Client: How does a nanobody hold a surface where greasy and aromatic side chains, which favor burial, lie beside charged ones, which favor water? My target is a bacterial BrnT family toxin.

Target sequence: MTPLQLRFVDNAFKHGVTEDEIWEVFLNRNLSCVIVLYRKSGAEKIYNALGASEAGRYLVIGFVKETERTYRVIHANDMKDFERKRFKKLRHKK

Starting nanobody: QVQLVESGGGLVQAGGSLRLSCAASGSIAGAVLLGWYRQAPGKQRELVAAIFLGTLTDYADSVKGRFTLSRDNAKNTVYLQMNSLKPEDTAVYYCNVPTRRDYWGQGTQVTVSS

Predicted starting complex, target first:
Amino acid sequence: MTPLQLRFVDNAFKHGVTEDEIWEVFLNRNLSCVIVLYRKSGAEKIYNALGASEAGRYLVIGFVKETERTYRVIHANDMKDFERKRFKKLRHKK
Amino acid sequence: QVQLVESGGGLVQAGGSLRLSCAASGSIAGAVLLGWYRQAPGKQRELVAAIFLGTLTDYADSVKGRFTLSRDNAKNTVYLQMNSLKPEDTAVYYCNVPTRRDYWGQGTQVTVSS
């Protein structure tokens, strides 16, 4: 039986974010990660995880549900300035 | 070192309720994604429900409307509230956190009698 999985497409790595850094955001050891609905494309919902790597790199990780057991990571980027400002505000809210 | 601990299982009559807990600790304590699975005797382990930080939940069709996930981030604990239990829900229930190295708990037995 296959456990719950993250699957990474090649495009997810094209902006220099490593698989390790993506896992670090999802491990969320600094407890800063926020999940937002980014876009609806037809029946598919695209979510963004906003968080930081262990080295403090601010990242946006786009993902979708692929199967009952698999989420597909479709992109990973450094946060743009406006995303960092949004992320800091969201982290300070309880 | 055990990083996921399931609890709350037991014997209950059909129509009853149980609340399972999955407490996470160590390197996975804050993990965003957690899934609940169950394995009945002689069957394969199946996904029951999954949660992302309490904002995205997904349920197997067989439990929709009866089971509810919730998360207490302060306690690093995910709860599975199981209502209107049926004998078919009898299984060992496991939680899992996907990482490069998948973390599973030891399981908690749920037995639903007629």

Consultant: It must cover the greasy parts without stranding the charges. All structures and outcomes here are computed, not measured. Numbering is sequential along each chain, rather than by an antibody scheme. Each trial changes the binder and is compared with the incumbent, the best design so far.

Client: What does L to F at position 34, in CDR1, do?

Consultant: Computed binding goes up, and F34 joins the incumbent. The leucine only grazes target L4, and the phenylalanine has no consistent target contact. Binder L47 gains packing on target L4, and binder F52 on target F26, suggesting an indirect benefit.

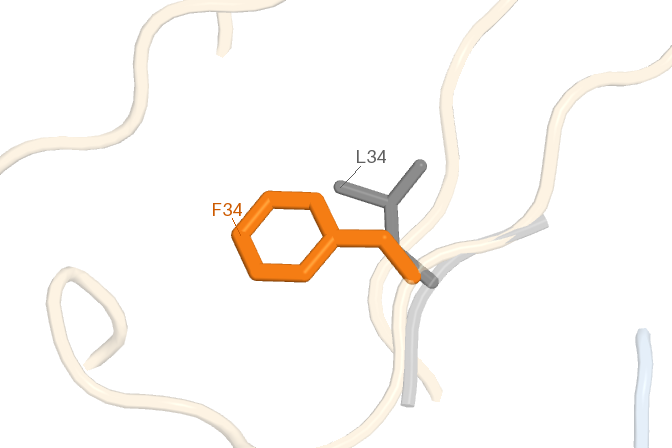
L to F at position 34, with no target residue near enough to draw; close-ups show old side chains gray, new ones orange and target residues blue. These views use one predicted model apiece and draw its polar contacts as dashes; the text follows the consensus of the predictions, so the two can differ.

Client: And S to D at position 27, with F to Y at position 52?

Consultant: The predicted effect is strongly negative, with no reliable pose. In the incumbent, binder S27 lies against target R29, and F52 in CDR2 against target F26, F63 and Y71. A hydroxyl may be unwelcome among those rings, but this trial cannot separate the changes.

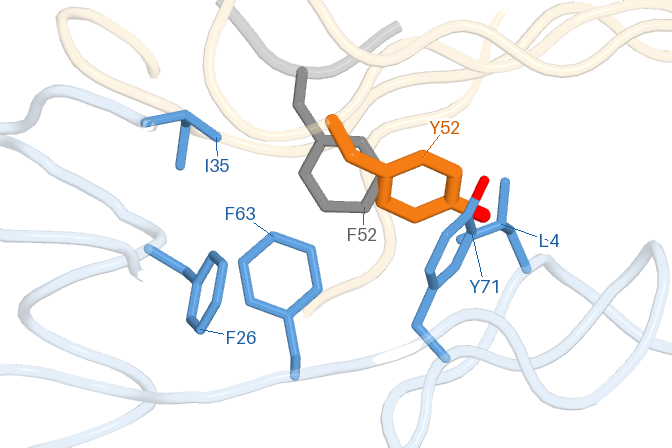
F to Y at position 52, overlaid on the earlier pose, with target F26, F63 and Y71.

Client: What about L to I at position 53, plus R to I at position 100?

Consultant: That pair is inferior by the score. In CDR2, L53 packs against target C33, V34 and I35, whereas isoleucine only brushes I35. In CDR3, I100 keeps contact with target W23 but loses arginine's salt bridges to E19 and D20. Either loss could matter.

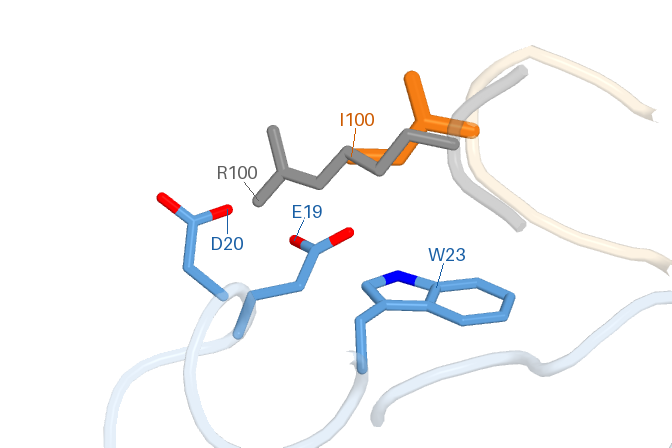
R to I at position 100, with target E19, D20 and W23.

Client: How does L to T at position 56 fare?

Consultant: It is expected to reduce affinity. This CDR2 leucine rests on target Y47, which threonine scarcely reaches, and neighboring contacts rearrange. A shorter, more polar side chain probably covers the ring poorly.

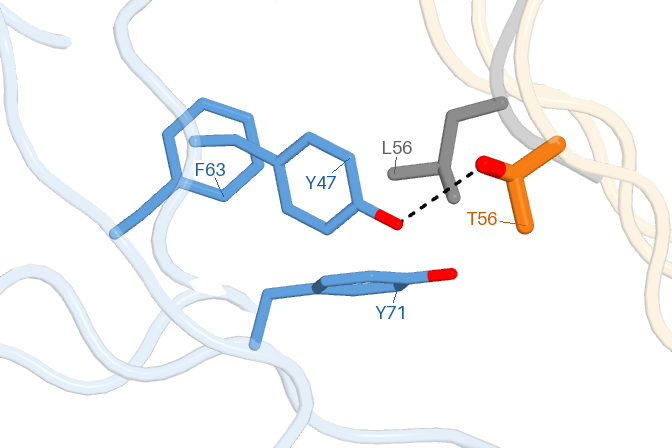
L to T at position 56, with target Y47, F63 and Y71.

Client: Suppose we make F to L at position 52.

Consultant: Computed binding is essentially unchanged, so the incumbent stays. Leucine keeps target F63 and trades F26 and Y71 for I35, while binder L33 picks up target Y71. An aromatic ring seems dispensable in this pose.

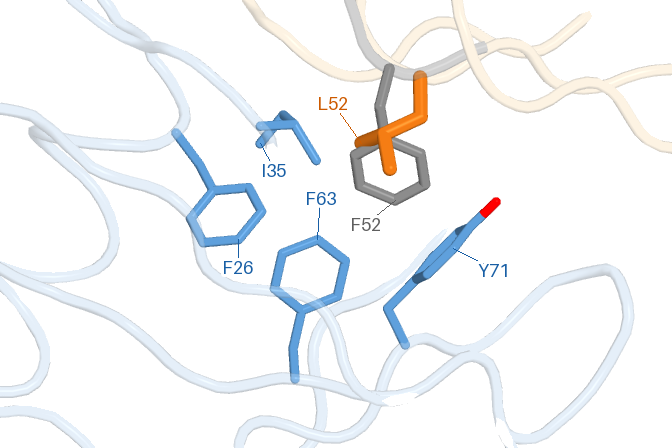
F to L at position 52, with target F26, I35, F63 and Y71.

Client: And A to L at position 31, in CDR1?

Consultant: Computed binding falls sharply, and no dependable pose emerges. Binder A31 makes a backbone-to-backbone hydrogen bond with target L27. Such a close approach may leave little room for a larger side chain.

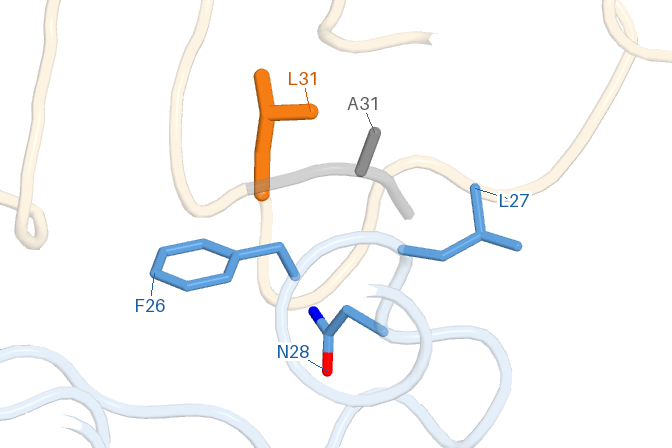
A to L at position 31, overlaid on the earlier pose, with target F26, L27 and N28.

Client: What happens with N to G at position 96, in CDR3?

Consultant: It is far inferior by the score, with no trustworthy pose. N96 only skims target P3 and L4, so contacts hardly explain this. Glycine might loosen the base of the loop.

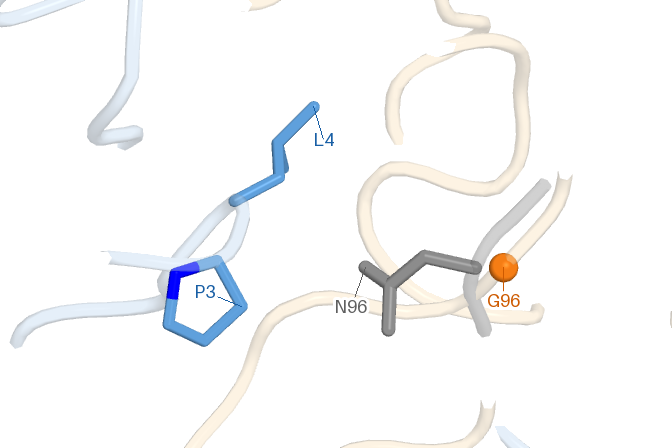
N to G at position 96, overlaid on the earlier pose, with target P3 and L4.

Client: How about A to T at position 31?

Consultant: The predicted effect is strongly negative, and the pose is uncertain. Threonine, like leucine, is bulkier than alanine, so it too may crowd the backbone bond to target L27.

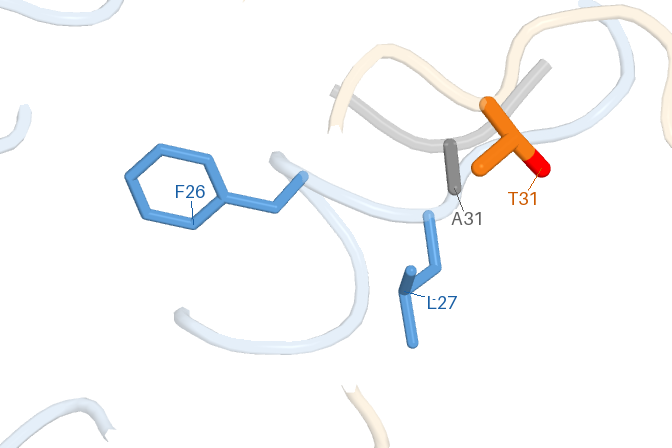
A to T at position 31, with target F26 and L27.

Client: And V to Y at position 32, also in CDR1?

Consultant: This is expected to reduce affinity greatly, leaving no credible pose. Binder V32 hydrogen-bonds to the backbone of target F26 and nestles among F26, N28, C33 and I35. Tyrosine is probably too large for that space.

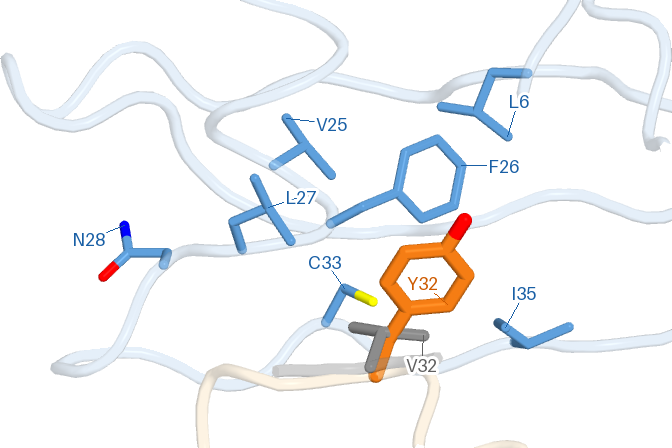
V to Y at position 32, with target F26, N28, C33 and I35.

Client: What does R to I at position 100 do alone?

Consultant: Computed binding goes down. Contact with target W23 survives, but the salt bridges to E19 and D20 vanish, and binder F52 leaves target F26. Charge pairing appears useful in this pose, and this change could account for the earlier pair's decline.

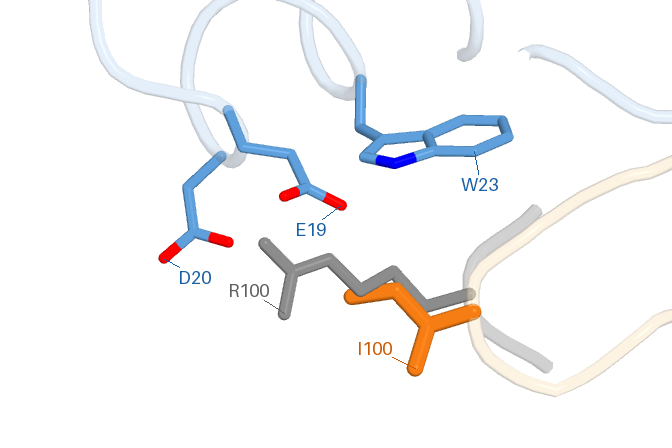
R to I at position 100, with target E19, D20 and W23.

Client: What of P to Y at position 98, in CDR3?

Consultant: The predicted effect is strongly positive, making this the incumbent. Proline touches target L4, while tyrosine reaches both L4 and W23. The pose shifts: binder V32 gains packing on target L4 and L27, and framework Y37 hydrogen-bonds to target R69, although binder residues 30 to 32 lose their backbone bonds to the target. Broader nonpolar contact plausibly outweighs that loss.

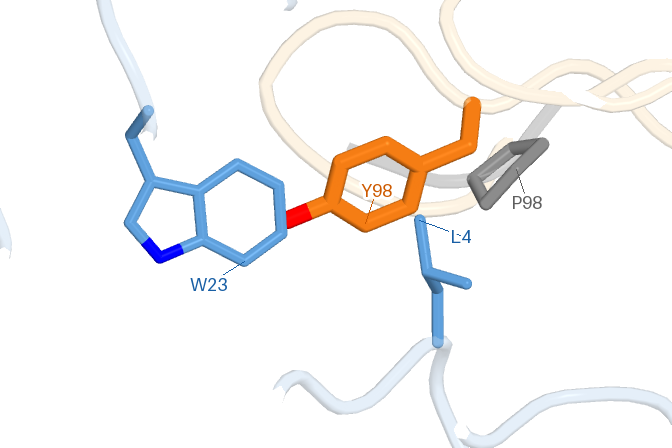
P to Y at position 98, with the old binder overlaid on the new pose, near target L4 and W23.

Client: And L to F at position 53?

Consultant: Computed binding drops steeply. Leucine now fits among target F26, C33, I35 and F63. Phenylalanine exchanges C33 and F63 for Y71, and binder F52 also loses target F63. The rigid ring may disturb its neighbors' packing.

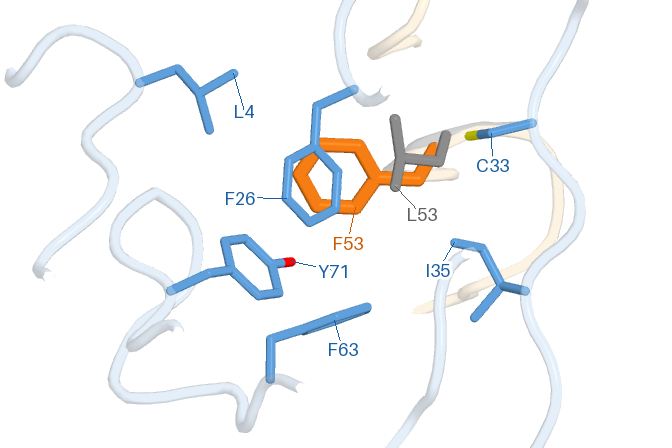
L to F at position 53, with target F26, C33, I35, F63 and Y71.

Client: How does T to F at position 99, in CDR3, compare?

Consultant: It is about level by the score, and is not kept. Threonine hardly meets target L27, whereas phenylalanine lies against W23 and L27. However, the pose moves, and losses such as binder Y37's bond to target R69 may cancel the gain.

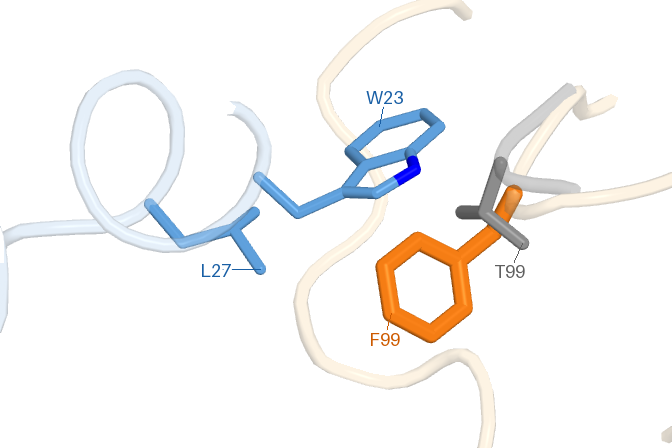
T to F at position 99, with the old binder overlaid on the new pose, near target W23 and L27.

Client: What about F to I at position 52?

Consultant: The predicted effect is negative. The binder shifts, and isoleucine sits against target K65 and E68 instead of F26, F63 and Y71. Binder V32 also loses target L4, F26 and L27. Isoleucine branches nearer the backbone than leucine, which may suit the aromatic patch less, though leucine was compared in the earlier pose.

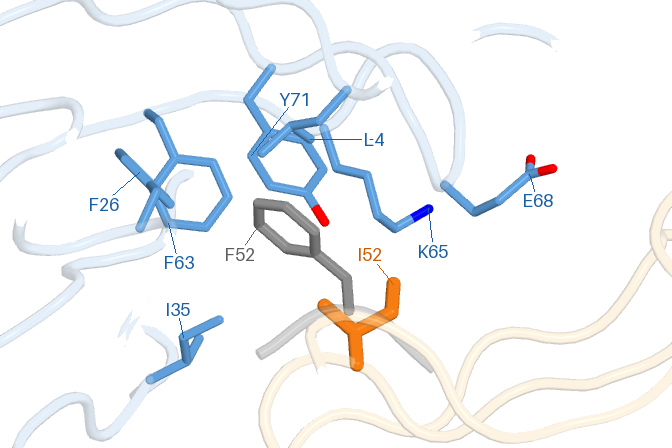
F to I at position 52, with target F26, F63, K65, E68 and Y71.

Client: And F to Y at position 52, with T to W at position 99?

Consultant: Together they are expected to reduce affinity sharply, and no pose is convincing. The incumbent's F52 meets three target rings, while its T99 grazes target L27. Both trials containing Y52 lose the pose, which casts suspicion on the hydroxyl, but neither isolates it.

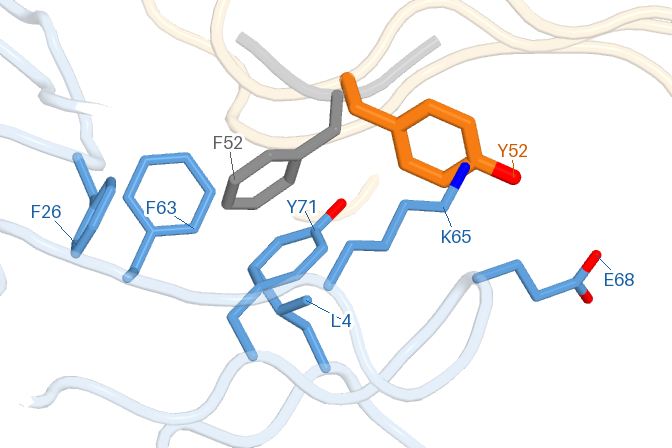
F to Y at position 52, with target F26, F63 and Y71.

Client: What comes of F to W at position 52?

Consultant: It is far inferior by the score. Tryptophan keeps target F63 and Y71 and adds Y47 and K65, but loses F26. Binder V32 leaves target F26 and L27, and binder L33 leaves target L4. The larger ring seems to pull CDR1 away from its partners.

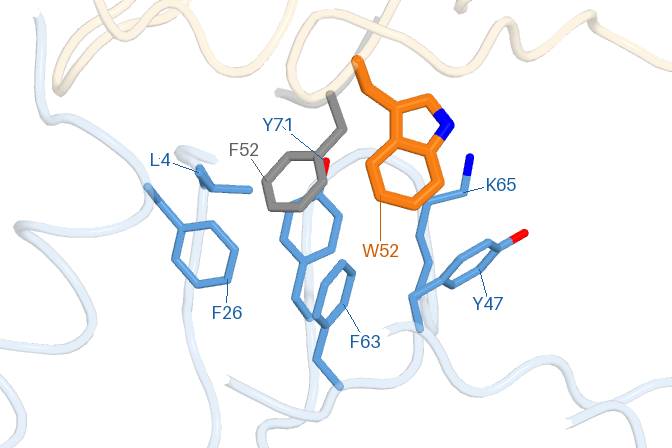
F to W at position 52, with target F26, Y47, F63, K65 and Y71.

Client: And L to D at position 33, in CDR1?

Consultant: Computed binding goes down a long way. Leucine packs against target L4 and R69. Aspartate forms a salt bridge with R69, but the pose shifts and binder Y37 loses target M1 and R69. The new charge pair apparently cannot repay the lost packing and the cost of shedding water.

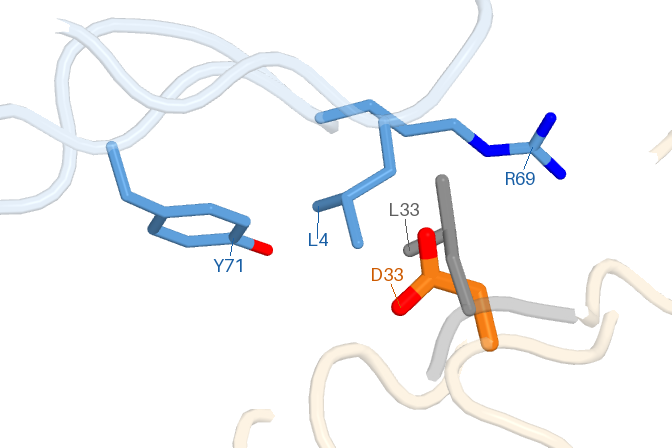
L to D at position 33, with target L4, R69 and Y71.

Client: How about V to T at position 32, with R to E at position 100?

Consultant: The pair is expected to enhance affinity and becomes the incumbent. Threonine, similar to valine in size, keeps target L4 and replaces packing on F26 and L27 with a hydrogen bond to F26's backbone. Binder G30 regains its bond to target N28. R100, which in this pose pairs with target E54, gives way to a glutamate that just brushes target L27 and R29. Binder Y98 loses target W23. Neither change can be credited alone.

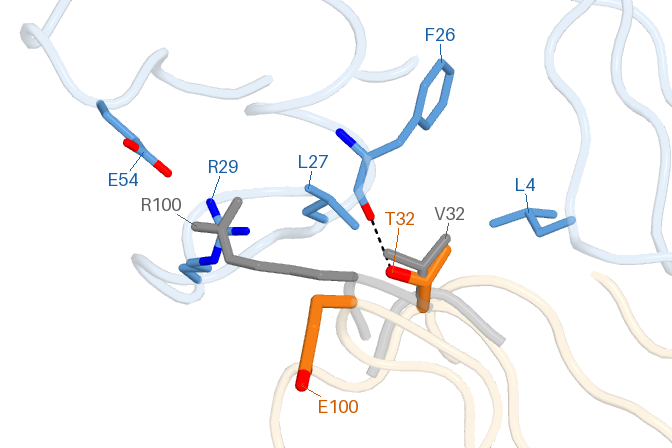
V to T at position 32 and R to E at position 100, with target L4, F26, L27, R29 and E54.

Client: Which design is best overall?

Consultant: That one, carrying binder T32, F34, Y98 and E100. It is far superior to the start by the score, with a confidently predicted interface.

Final nanobody: QVQLVESGGGLVQAGGSLRLSCAASGSIAGATLFGWYRQAPGKQRELVAAIFLGTLTDYADSVKGRFTLSRDNAKNTVYLQMNSLKPEDTAVYYCNVYTERDYWGQGTQVTVSS

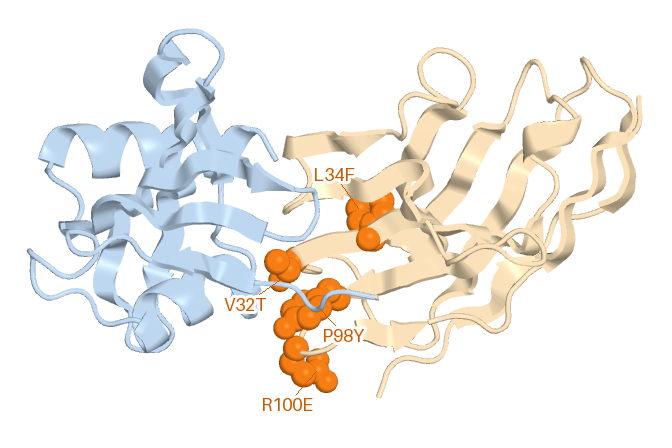
The final complex, with the target pale blue, the binder pale orange and side chains that differ from the start as orange spheres.

Client: So what does this target want from a binder?

Consultant: The predictions favor a well-fitted hydrophobic CDR2, with F52, L53 and L56 covering target F26, I35, Y47, F63 and Y71. In CDR1 they favor alanine at 31, a compact residue at 32 near the target's backbone, leucine at 33 and phenylalanine at 34. In CDR3 they favor tyrosine at 98 against target L4, and keeping N96. Polar partners complete the modelled interface: binder D58 meets target K65, while binder Y37, N96 and D102 meet target R69. The preference at position 100 seems to depend on the pose.

They argue against extra bulk at 31, 32 and 53, isoleucine, tryptophan and possibly tyrosine at 52, threonine at 56, glycine at 96, and trading the packing at 33 for a salt bridge.